# Fitting a minibinder to a winged helix-turn-helix domain

The surface this binder covers runs from the target's N-terminus, across a short helix and the loop after it, to the edge of a pair of strands. It mixes exposed hydrophobic side chains, backbone groups and positive charges. The target is a winged helix-turn-helix domain-containing protein, and its partner is a helical minibinder of 94 residues.

Target sequence: MTQAQWILDALKRGPITQMDALHGCGCFRLASRINDLRKAGHPIETKNKNLPNGKTVAEYHLKERTAAC

Starting binder: GLDEVLRMFESSPELRKEFDEFLEDGGMSLEEMARLVKNNQRRLIRKMMEFDPDDDEEDFHFTAAAMLILARHIGNEELIEMLREVVKERMRRQ

Predicted structure:
Amino acid sequence: MTQAQWILDALKRGPITQMDALHGCGCFRLASRINDLRKAGHPIETKNKNLPNGKTVAEYHLKERTAAC
Amino acid sequence: GLDEVLRMFESSPELRKEFDEFLEDGGMSLEEMARLVKNNQRRLIRKMMEFDPDDDEEDFHFTAAAMLILARHIGNEELIEMLREVVKERMRRQ
């Protein structure tokens, strides 16, 4: 299973961060994989997550496929 | 080998930027990340050994360089040796 596929599968279960990808599939470049998935047509949103240590990291969310409104 | 991976990393502004972004995205300092990788090193090495043939080869090299930098920062000689073996085995298969 490629890292991109693992990450897409994980996004279907809930939002993920760089650390989730690192622990899940050994991915050190989550932002790059997210960019690949966006290019493939996946609607992925980036949100900010505040950590207890005061730092802010990216959290990636898979939006529902565009359904008929 | 591994020394060549490190030199390529250190000579590439783009790769150095990506490493800094990795630390920032993880919300950790260099030392914090080095300790996390040490605590998980066998699992991370296993993921490198199981790298999918359809994955981008550049990601394997980036992973090797990033883990080497982290291991060297805290003197994690065990991880450095594990990285040397993994990189050697991957290059042998190619």
């Amino acid at each position: 299973m490629t890292q991109a596929q693992w990450i897409l599968d994980a996004l279907k279960r809930g939002p993920i961060t760089q650390m989730d990808a690192l622990h899940g599939c050994g991915c050190f470049r989550l932002a790059s994989r997210i960019n690949d998935l966006r290019k493939a047509g996946h609607p992925i949103e980036t949100k900010n997550k505040n950590l207890p240590n005061g730092k802010t990291v990216a959290e990636y969310h898979l939006k529902e496929r565009t359904a008929a409104c | 080998g591994l020394d060549e991976v490190l030199r390529m990393f250190e000579s590439s502004p783009e790769l150095r930027k990506e490493f800094d972004e990795f630390l920032e995205d993880g919300g950790m300092s260099l030392e914090e990340m080095a300790r996390l990788v040490k605590n998980n090193q066998r699992r991370l090495i296993r993921k490198m050994m199981e790298f999918d043939p359809d994955d981008d080869e550049e990601d394997f090299h980036f992973t090797a360089a990033a883990m080497l930098i982290l291991a060297r920062h805290i003197g994690n000689e065990e991880l450095i040796e594990m990285l040397r073996e993994v990189v050697k085995e991957r290059m042998r298969r190619q």

All structures and effects on binding described here are computed, not measured. Each variant is compared with the baseline, the best design up to that point. Mutated residues always belong to the binder.

## Glu18Trp, Asp52Leu and Phe62Glu

Glu18 forms a salt bridge with the target's Arg29, Asp52 holds its Met1 and Thr2, and Phe62 lies against its Phe28 and Arg29. What happens when all three change?

Predicted binding is reduced. Trp18 covers target Phe28 and Arg29, while Glu62 pairs with Arg29 but leaves Phe28. Leu52 loses hold of the N-terminus, which may outweigh the new contacts.

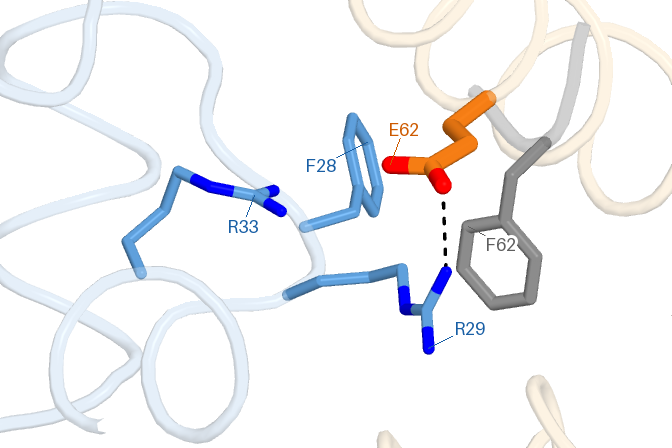
Phe62Glu beside target Phe28, Arg29 and Arg33, with the old side chain gray, the new one orange and the target's residues blue. The close-ups each come from a single predicted structure, whose polar contacts are dashed; the text follows the consensus of the predictions, so the two can differ.

## Leu36Tyr

Leu36, in the binder's third helix, rests on the target's Met19 and His23. How does tyrosine fare here?

The modelled interaction gets stronger, and this variant becomes the baseline. Tyr36 keeps target Met19, reaches Leu22 and hydrogen-bonds to His23. A hydrophobic ring with a polar tip seems to suit a patch that offers both kinds of partner.

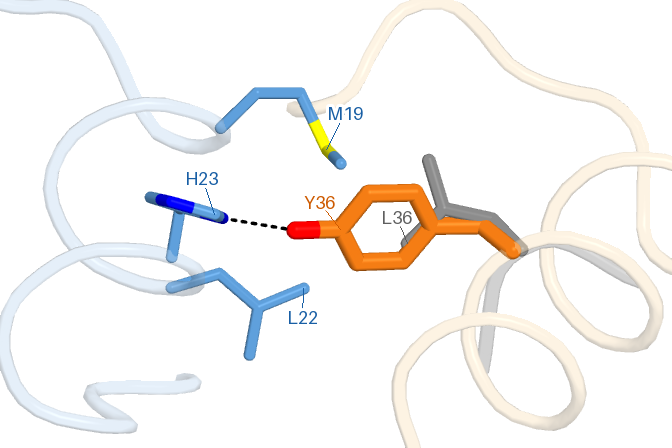
Leu36Tyr with target Met19, Leu22 and His23.

## Gly26Ser, Phe51Leu and Asp55Gly

Gly26 only grazes the target. Phe51 and Asp55 both touch its Gln3, and Asp55 also meets Thr2 and hydrogen-bonds to the Gln3 backbone. What does changing this trio do?

The variant is predicted to bind worse. Ser26 reaches target Met19 and Leu51 still touches Gln3, but Gly55 makes no lasting contact and the binder's Asp52 slips off Met1. A looser hold on the N-terminus is a plausible cause.

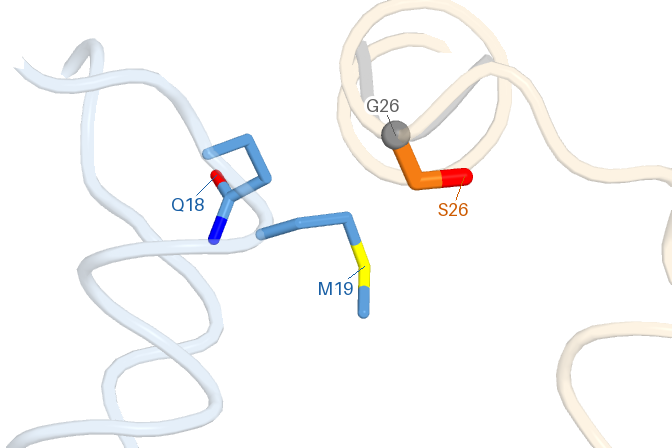
Gly26Ser near target Gln18 and Met19.

## Phe51Val

Phe51 sits in a binder loop, against the target's Gln3. What if it alone becomes valine?

Predicted binding drops. Val51 has no stable contact with the target, probably because it is too short to span the gap.

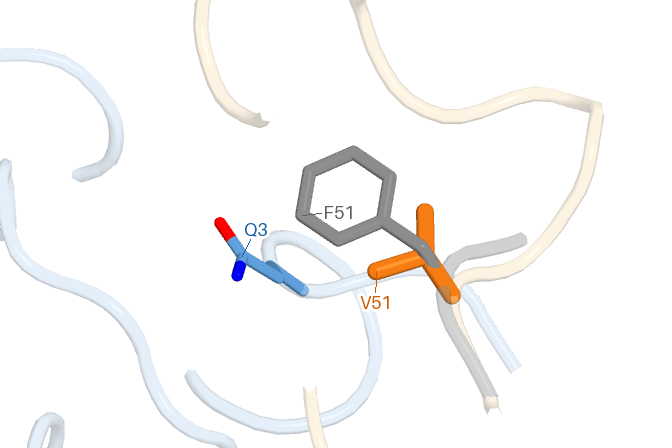
Phe51Val beside target Gln3.

## Asp55Gly and Asn76Asp

Asp55 engages the target's Thr2 and Gln3, while Asn76 lies in a loop off the interface. How does this pair of mutations do?

The modelled interaction gets much weaker. Neither new residue holds the target, and the binder's Asp52 again lets go of Met1. Glycine removes a side chain and adds flexibility, so it may unsettle the loop, though Asp76 could also contribute.

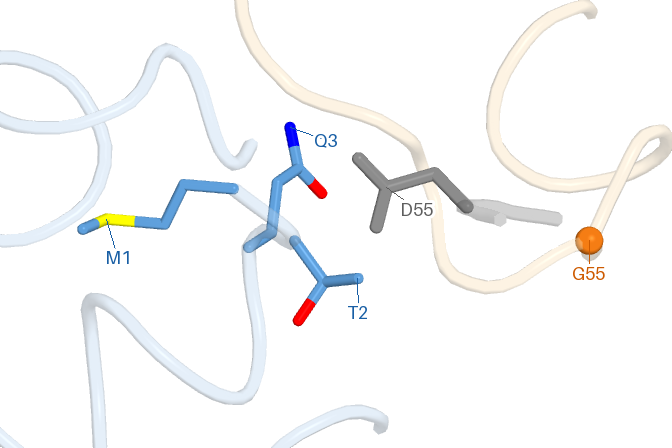
Asp55Gly with target Met1, Thr2 and Gln3.

## Asp59Glu

Asp59, in the fourth helix, forms salt bridges with the target's Arg29 and Arg33. Does it matter if the acid is one carbon longer?

The mutation is predicted to diminish binding. Glu59 keeps both salt bridges, but the binder's Asp52 loses target Met1 and Thr2. The extra length may shift the neighbouring loop, so charge alone seems insufficient.

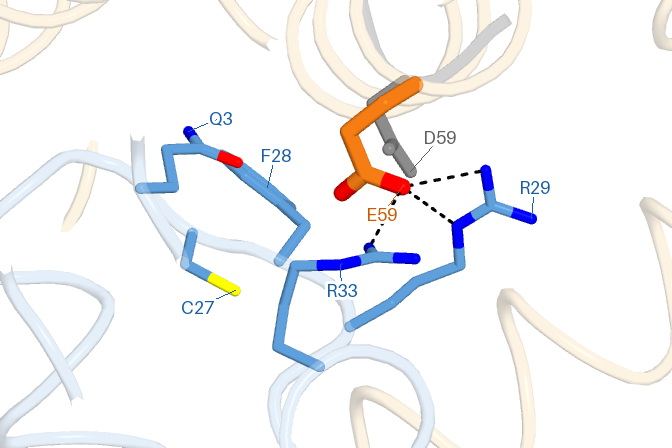
Asp59Glu among target Gln3, Phe28, Arg29 and Arg33.

## Glu32Gly, Asp59Glu and Phe62Met

Glu32 brushes the target's Lys55, Asp59 pairs with its Arg29 and Arg33, and Phe62 covers its Phe28 and Arg29. Where does this combination land?

It is predicted to bind worse. Gly32 makes no lasting contact, Glu59 keeps the salt bridges, and Met62 touches Arg29 but not Phe28. Lost aromatic packing may add to the cost already seen for Glu59.

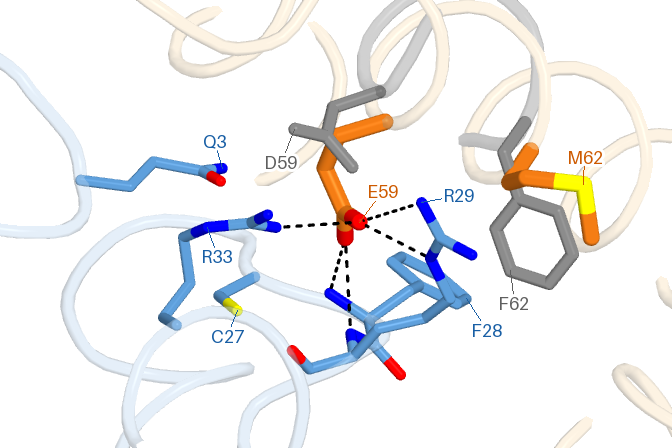
Asp59Glu and Phe62Met beside target Phe28, Arg29 and Arg33.

## Tyr36Ala, Glu58Asp and Asp59Gln

Tyr36 spans the target's Met19, Leu22 and His23, Glu58 skims its Arg29, and Asp59 pairs with both arginines. What follows from replacing them together?

Predicted binding is sharply reduced. Ala36 and Asp58 fall out of contact, and neutral Gln59 hydrogen-bonds to target Arg33 without forming a salt bridge. Weakening two separate patches probably explains the size of the drop.

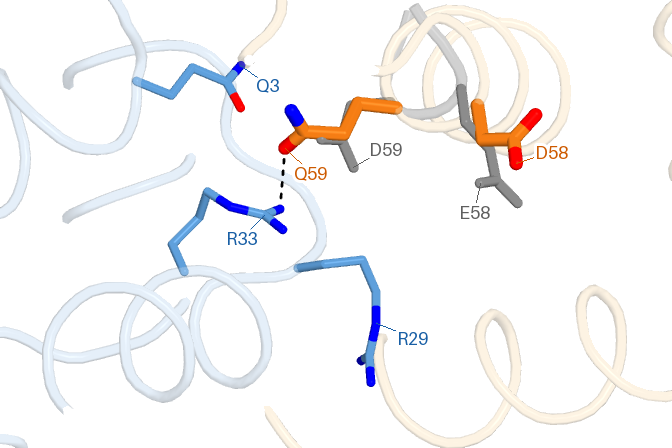
Asp59Gln and Glu58Asp near target Gln3, Arg29 and Arg33.

## Asp25Tyr, Lys47Gln and Met67Val

Asp25 leans on the target's Gln18, Lys47 on its Cys25 and Gly26, and Met67 on its Phe28. How do these three replacements perform?

The modelled interaction weakens. Tyr25 and Val67 keep the same partners, and Gln47 hydrogen-bonds to the backbone of target Gly24 and Gly26. These contacts offer no clear reason for the decline.

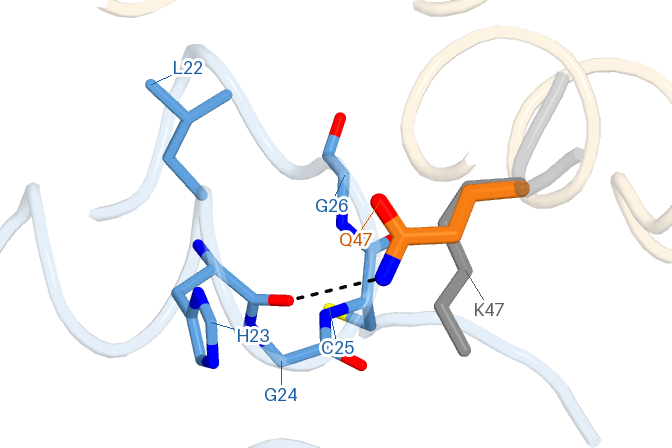
Lys47Gln along the target stretch from Leu22 to Gly26.

## Glu18Tyr, Phe22Leu and Asp59Glu

Glu18 and Asp59 both pair with the target's Arg29, and Phe22 nestles among its Gln18, Leu22 and Phe28. What is the effect of mutating all three?

Predicted binding falls. Tyr18 touches Arg29 without a salt bridge, and the smaller side chain at 22 misses target Leu22. Glu59 keeps its salt bridges, but the binder's Asp52 detaches as it did with Asp59Glu alone, which could account for the result.

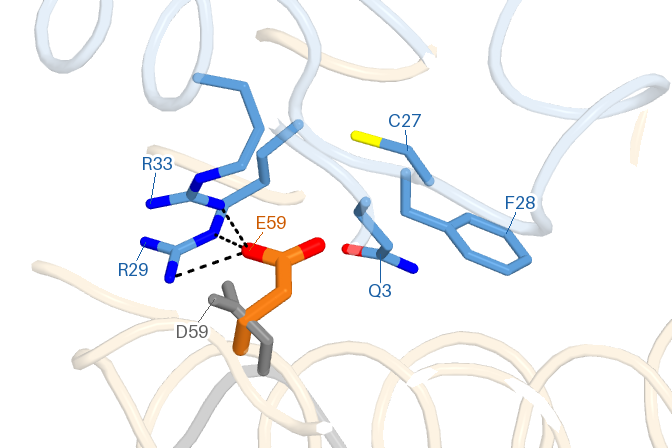
Asp59Glu with target Gln3, Phe28, Arg29 and Arg33.

## Ser11Arg, Gln41Lys and Thr63Ala

Ser11 and Gln41 have no regular partner on the target, while Thr63 touches its Phe28. Do these mutations make a difference?

Predicted binding is essentially unchanged, and the baseline stays. Arg11 and Lys41 remain off the interface. Ala63 still meets target Phe28, suggesting that a methyl group is enough here.

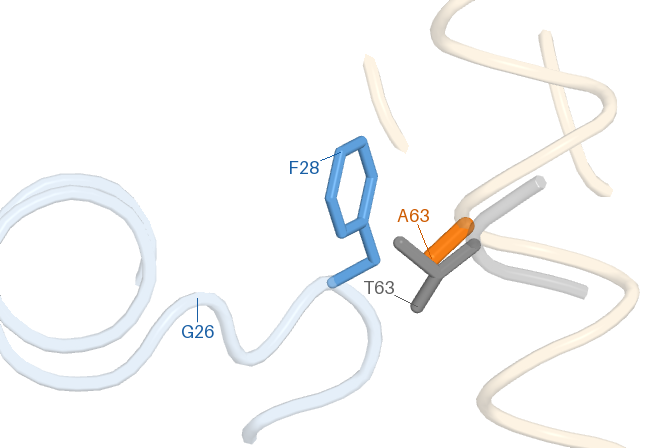
Thr63Ala beside target Gly26 and Phe28.

## Arg43Lys, Glu58Met and Thr63Arg

Arg43 lies against the target's His23, Glu58 is at the fringe of its Arg29, and Thr63 meets its Phe28. How does this set compare?

It is predicted to diminish binding. Lys43 hydrogen-bonds to His23, Met58 makes no lasting contact, and Arg63 stays on Phe28. Elsewhere, the binder's Phe22 loses target Gln18 and its Asp52 loses Met1, perhaps because the bulky Arg63 nudges the partners apart.

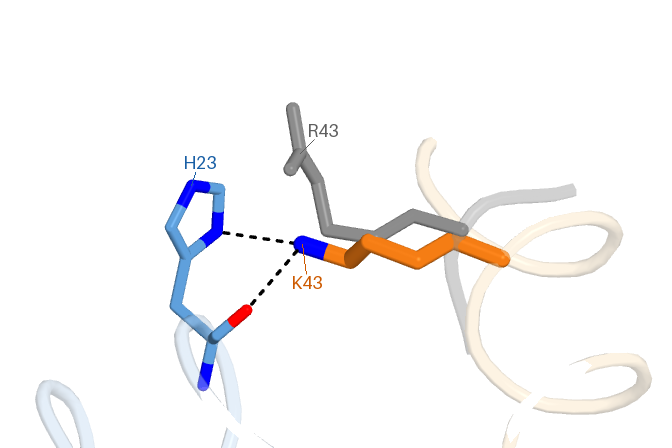
Arg43Lys next to target His23.

## Gly27Val

Gly27, in the loop after the second helix, makes a backbone hydrogen bond to the target's Asn53. What does a side chain do here?

The variant is predicted to bind far worse. Val27 touches target Leu51, but the hydrogen bond disappears and the binder's Asp25 leaves Gln18. Glycine probably permits a backbone shape or close approach that branched valine cannot.

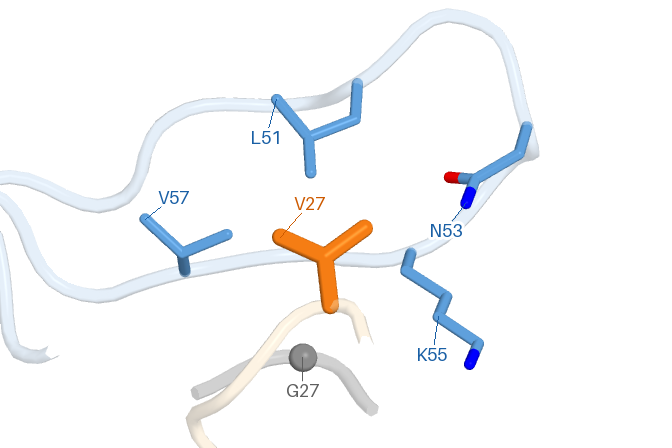
Gly27Val near target Leu51, Asn53, Lys55 and Val57.

## Glu18Arg, Asp54Met and Asp59Gln

Glu18 pairs with the target's Arg29, Asp54 grazes its Thr2, and Asp59 bridges its Arg29 and Arg33. What happens without these three acids?

The modelled interaction gets weaker. Arg18 puts a positive charge next to target Arg29, Gln59 merely rests on Arg33, and Met54 finds no partner. Repulsion and lost salt bridges are the likely causes.

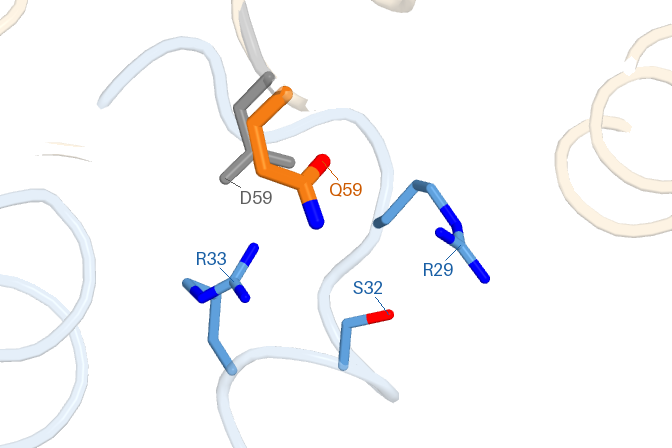
Asp59Gln beside target Arg29, Ser32 and Arg33.

## Glu58Tyr and Asp59Leu

Glu58 makes only slight contact with the target's Arg29, whereas Asp59 pairs with both Arg29 and Arg33. How do uncharged residues fare?

Predicted binding is reduced. Tyr58 stays clear of the target, and Leu59 touches its Gln3 instead of the arginines. The binder's Glu21 and Asp25 take over pairing with Arg29, but apparently cannot make up for Asp59.

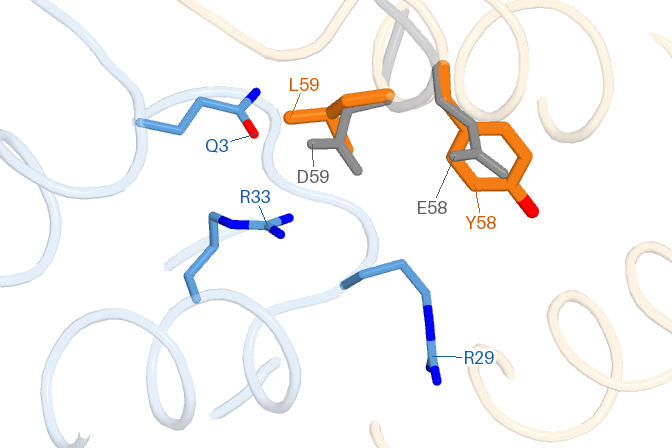
Asp59Leu and Glu58Tyr with target Gln3, Arg29 and Arg33.

## Asp25Phe, Phe62Glu and Thr63Tyr

Asp25 touches the target's Gln18, while Phe62 and Thr63 flank its Phe28, with Phe62 also on Arg29. What comes of redistributing the aromatic rings?

The modelled interaction weakens greatly. Phe25 moves to target Ala31, Glu62 pairs with Arg29 but abandons Phe28, and Tyr63 touches Phe28 and hydrogen-bonds to Gln3. The binder's Asp52 also releases the N-terminus. Disturbed packing around Phe28 may be responsible, though no mutation is tested alone.

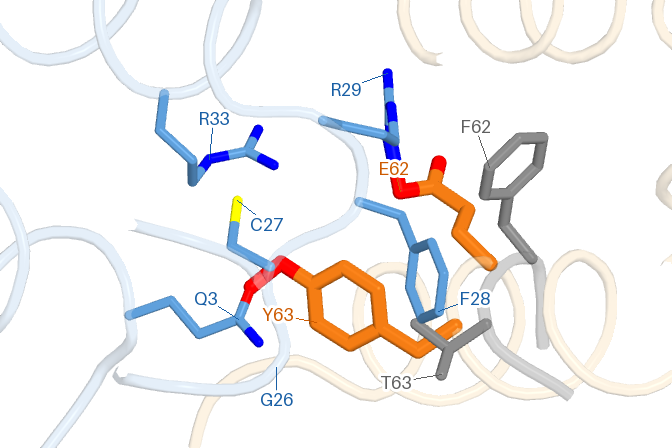
Thr63Tyr and Phe62Glu around target Gln3, Phe28, Arg29 and Arg33.

## Glu24Arg and Lys47His

Glu24 grazes the target's Val57, and Lys47 lies over its Cys25 and Gly26. How does the interface respond to this pair?

Predicted binding is improved, and both mutations enter the baseline. Arg24 remains peripheral, while His47 keeps lysine's partners and adds a hydrogen bond to the backbone of target His23. A compact polar ring may suit this turn, although Arg24 could share the credit.

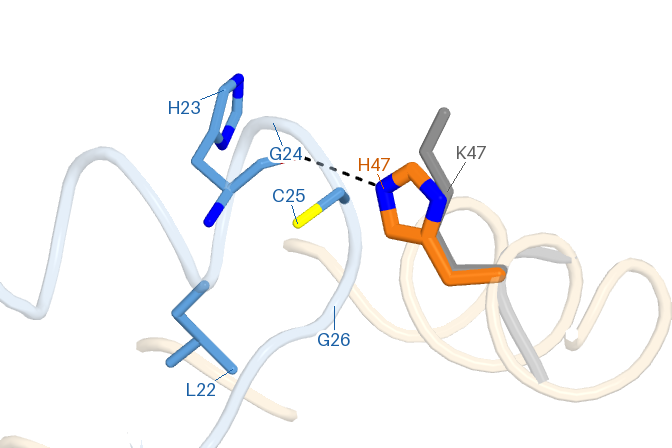
Lys47His along target Leu22, His23, Gly24, Cys25 and Gly26.

## Glu21Arg, His61Tyr and Thr63Ala

Glu21 and His61 make no lasting contact with the target, and Thr63 sits against its Phe28. What do these mutations do together?

They are predicted to boost binding, and all three are kept. Arg21 and Tyr61 stay off the interface, and Ala63 retains target Phe28. The binder's Asp52 gains a hydrogen bond to the Thr2 backbone, while Glu18 loses its salt bridge to Arg29. The contacts do not clearly explain the gain.

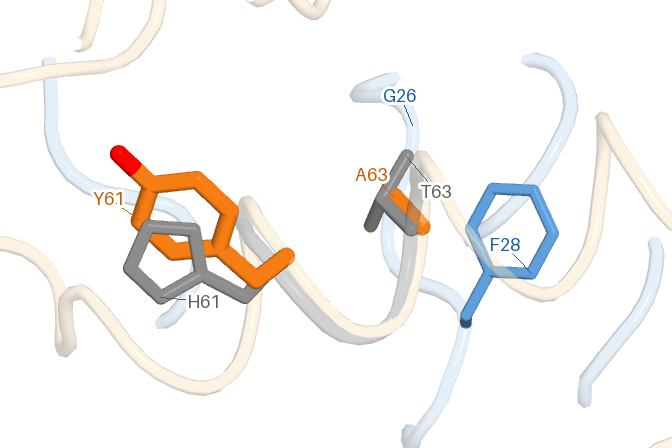
Thr63Ala and His61Tyr near target Gly26 and Phe28.

## What this target wants from a binder

The best design carries Glu21Arg, Glu24Arg, Leu36Tyr, Lys47His, His61Tyr and Thr63Ala. It is predicted to bind far better than the starting design, and its interface is modelled with confidence.

Final binder: GLDEVLRMFESSPELRKEFDRFLRDGGMSLEEMARYVKNNQRRLIRHMMEFDPDDDEEDFYFAAAAMLILARHIGNEELIEMLREVVKERMRRQ

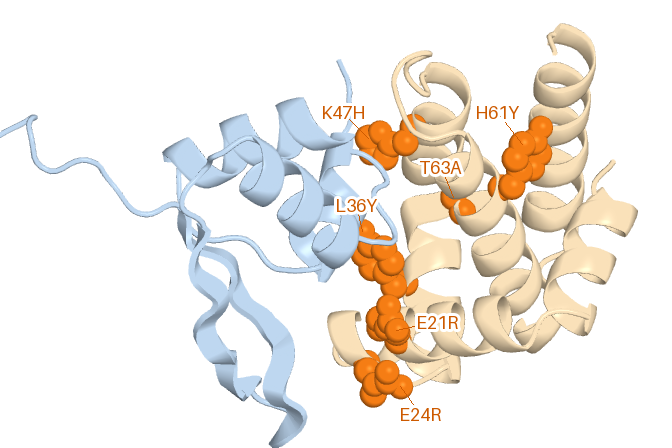
The final complex, with the target pale blue, the binder pale orange and the side chains that differ from the start as orange spheres.

The predictions favor a hydrophobic cradle for the target's Phe28, built from the binder's Phe22, Phe62, Ala63, Ala66 and Met67. Over the target's Met19, Leu22 and His23 they favor Tyr36, the only gain traced to a single mutation. Nearby, the binder's Met28, Met33 and Leu44 add hydrophobic packing, while Arg43 and His47 hydrogen-bond to target His23.

At the edges, they favor a short acid, Asp59, facing the target's Arg29 and Arg33, and Gly27 for the backbone bond to its Asn53. They also favor keeping the binder's Asp52, Asp55 and a large residue such as Phe51 in the loop beside the target's N-terminus.

The clearest things to avoid are valine at binder positions 27 or 51 and a longer acid at 59. Evidence from combined mutations also argues against an uncharged residue at 59, glycine at 55, bulk at 63 and losing the rings at 36 or 62.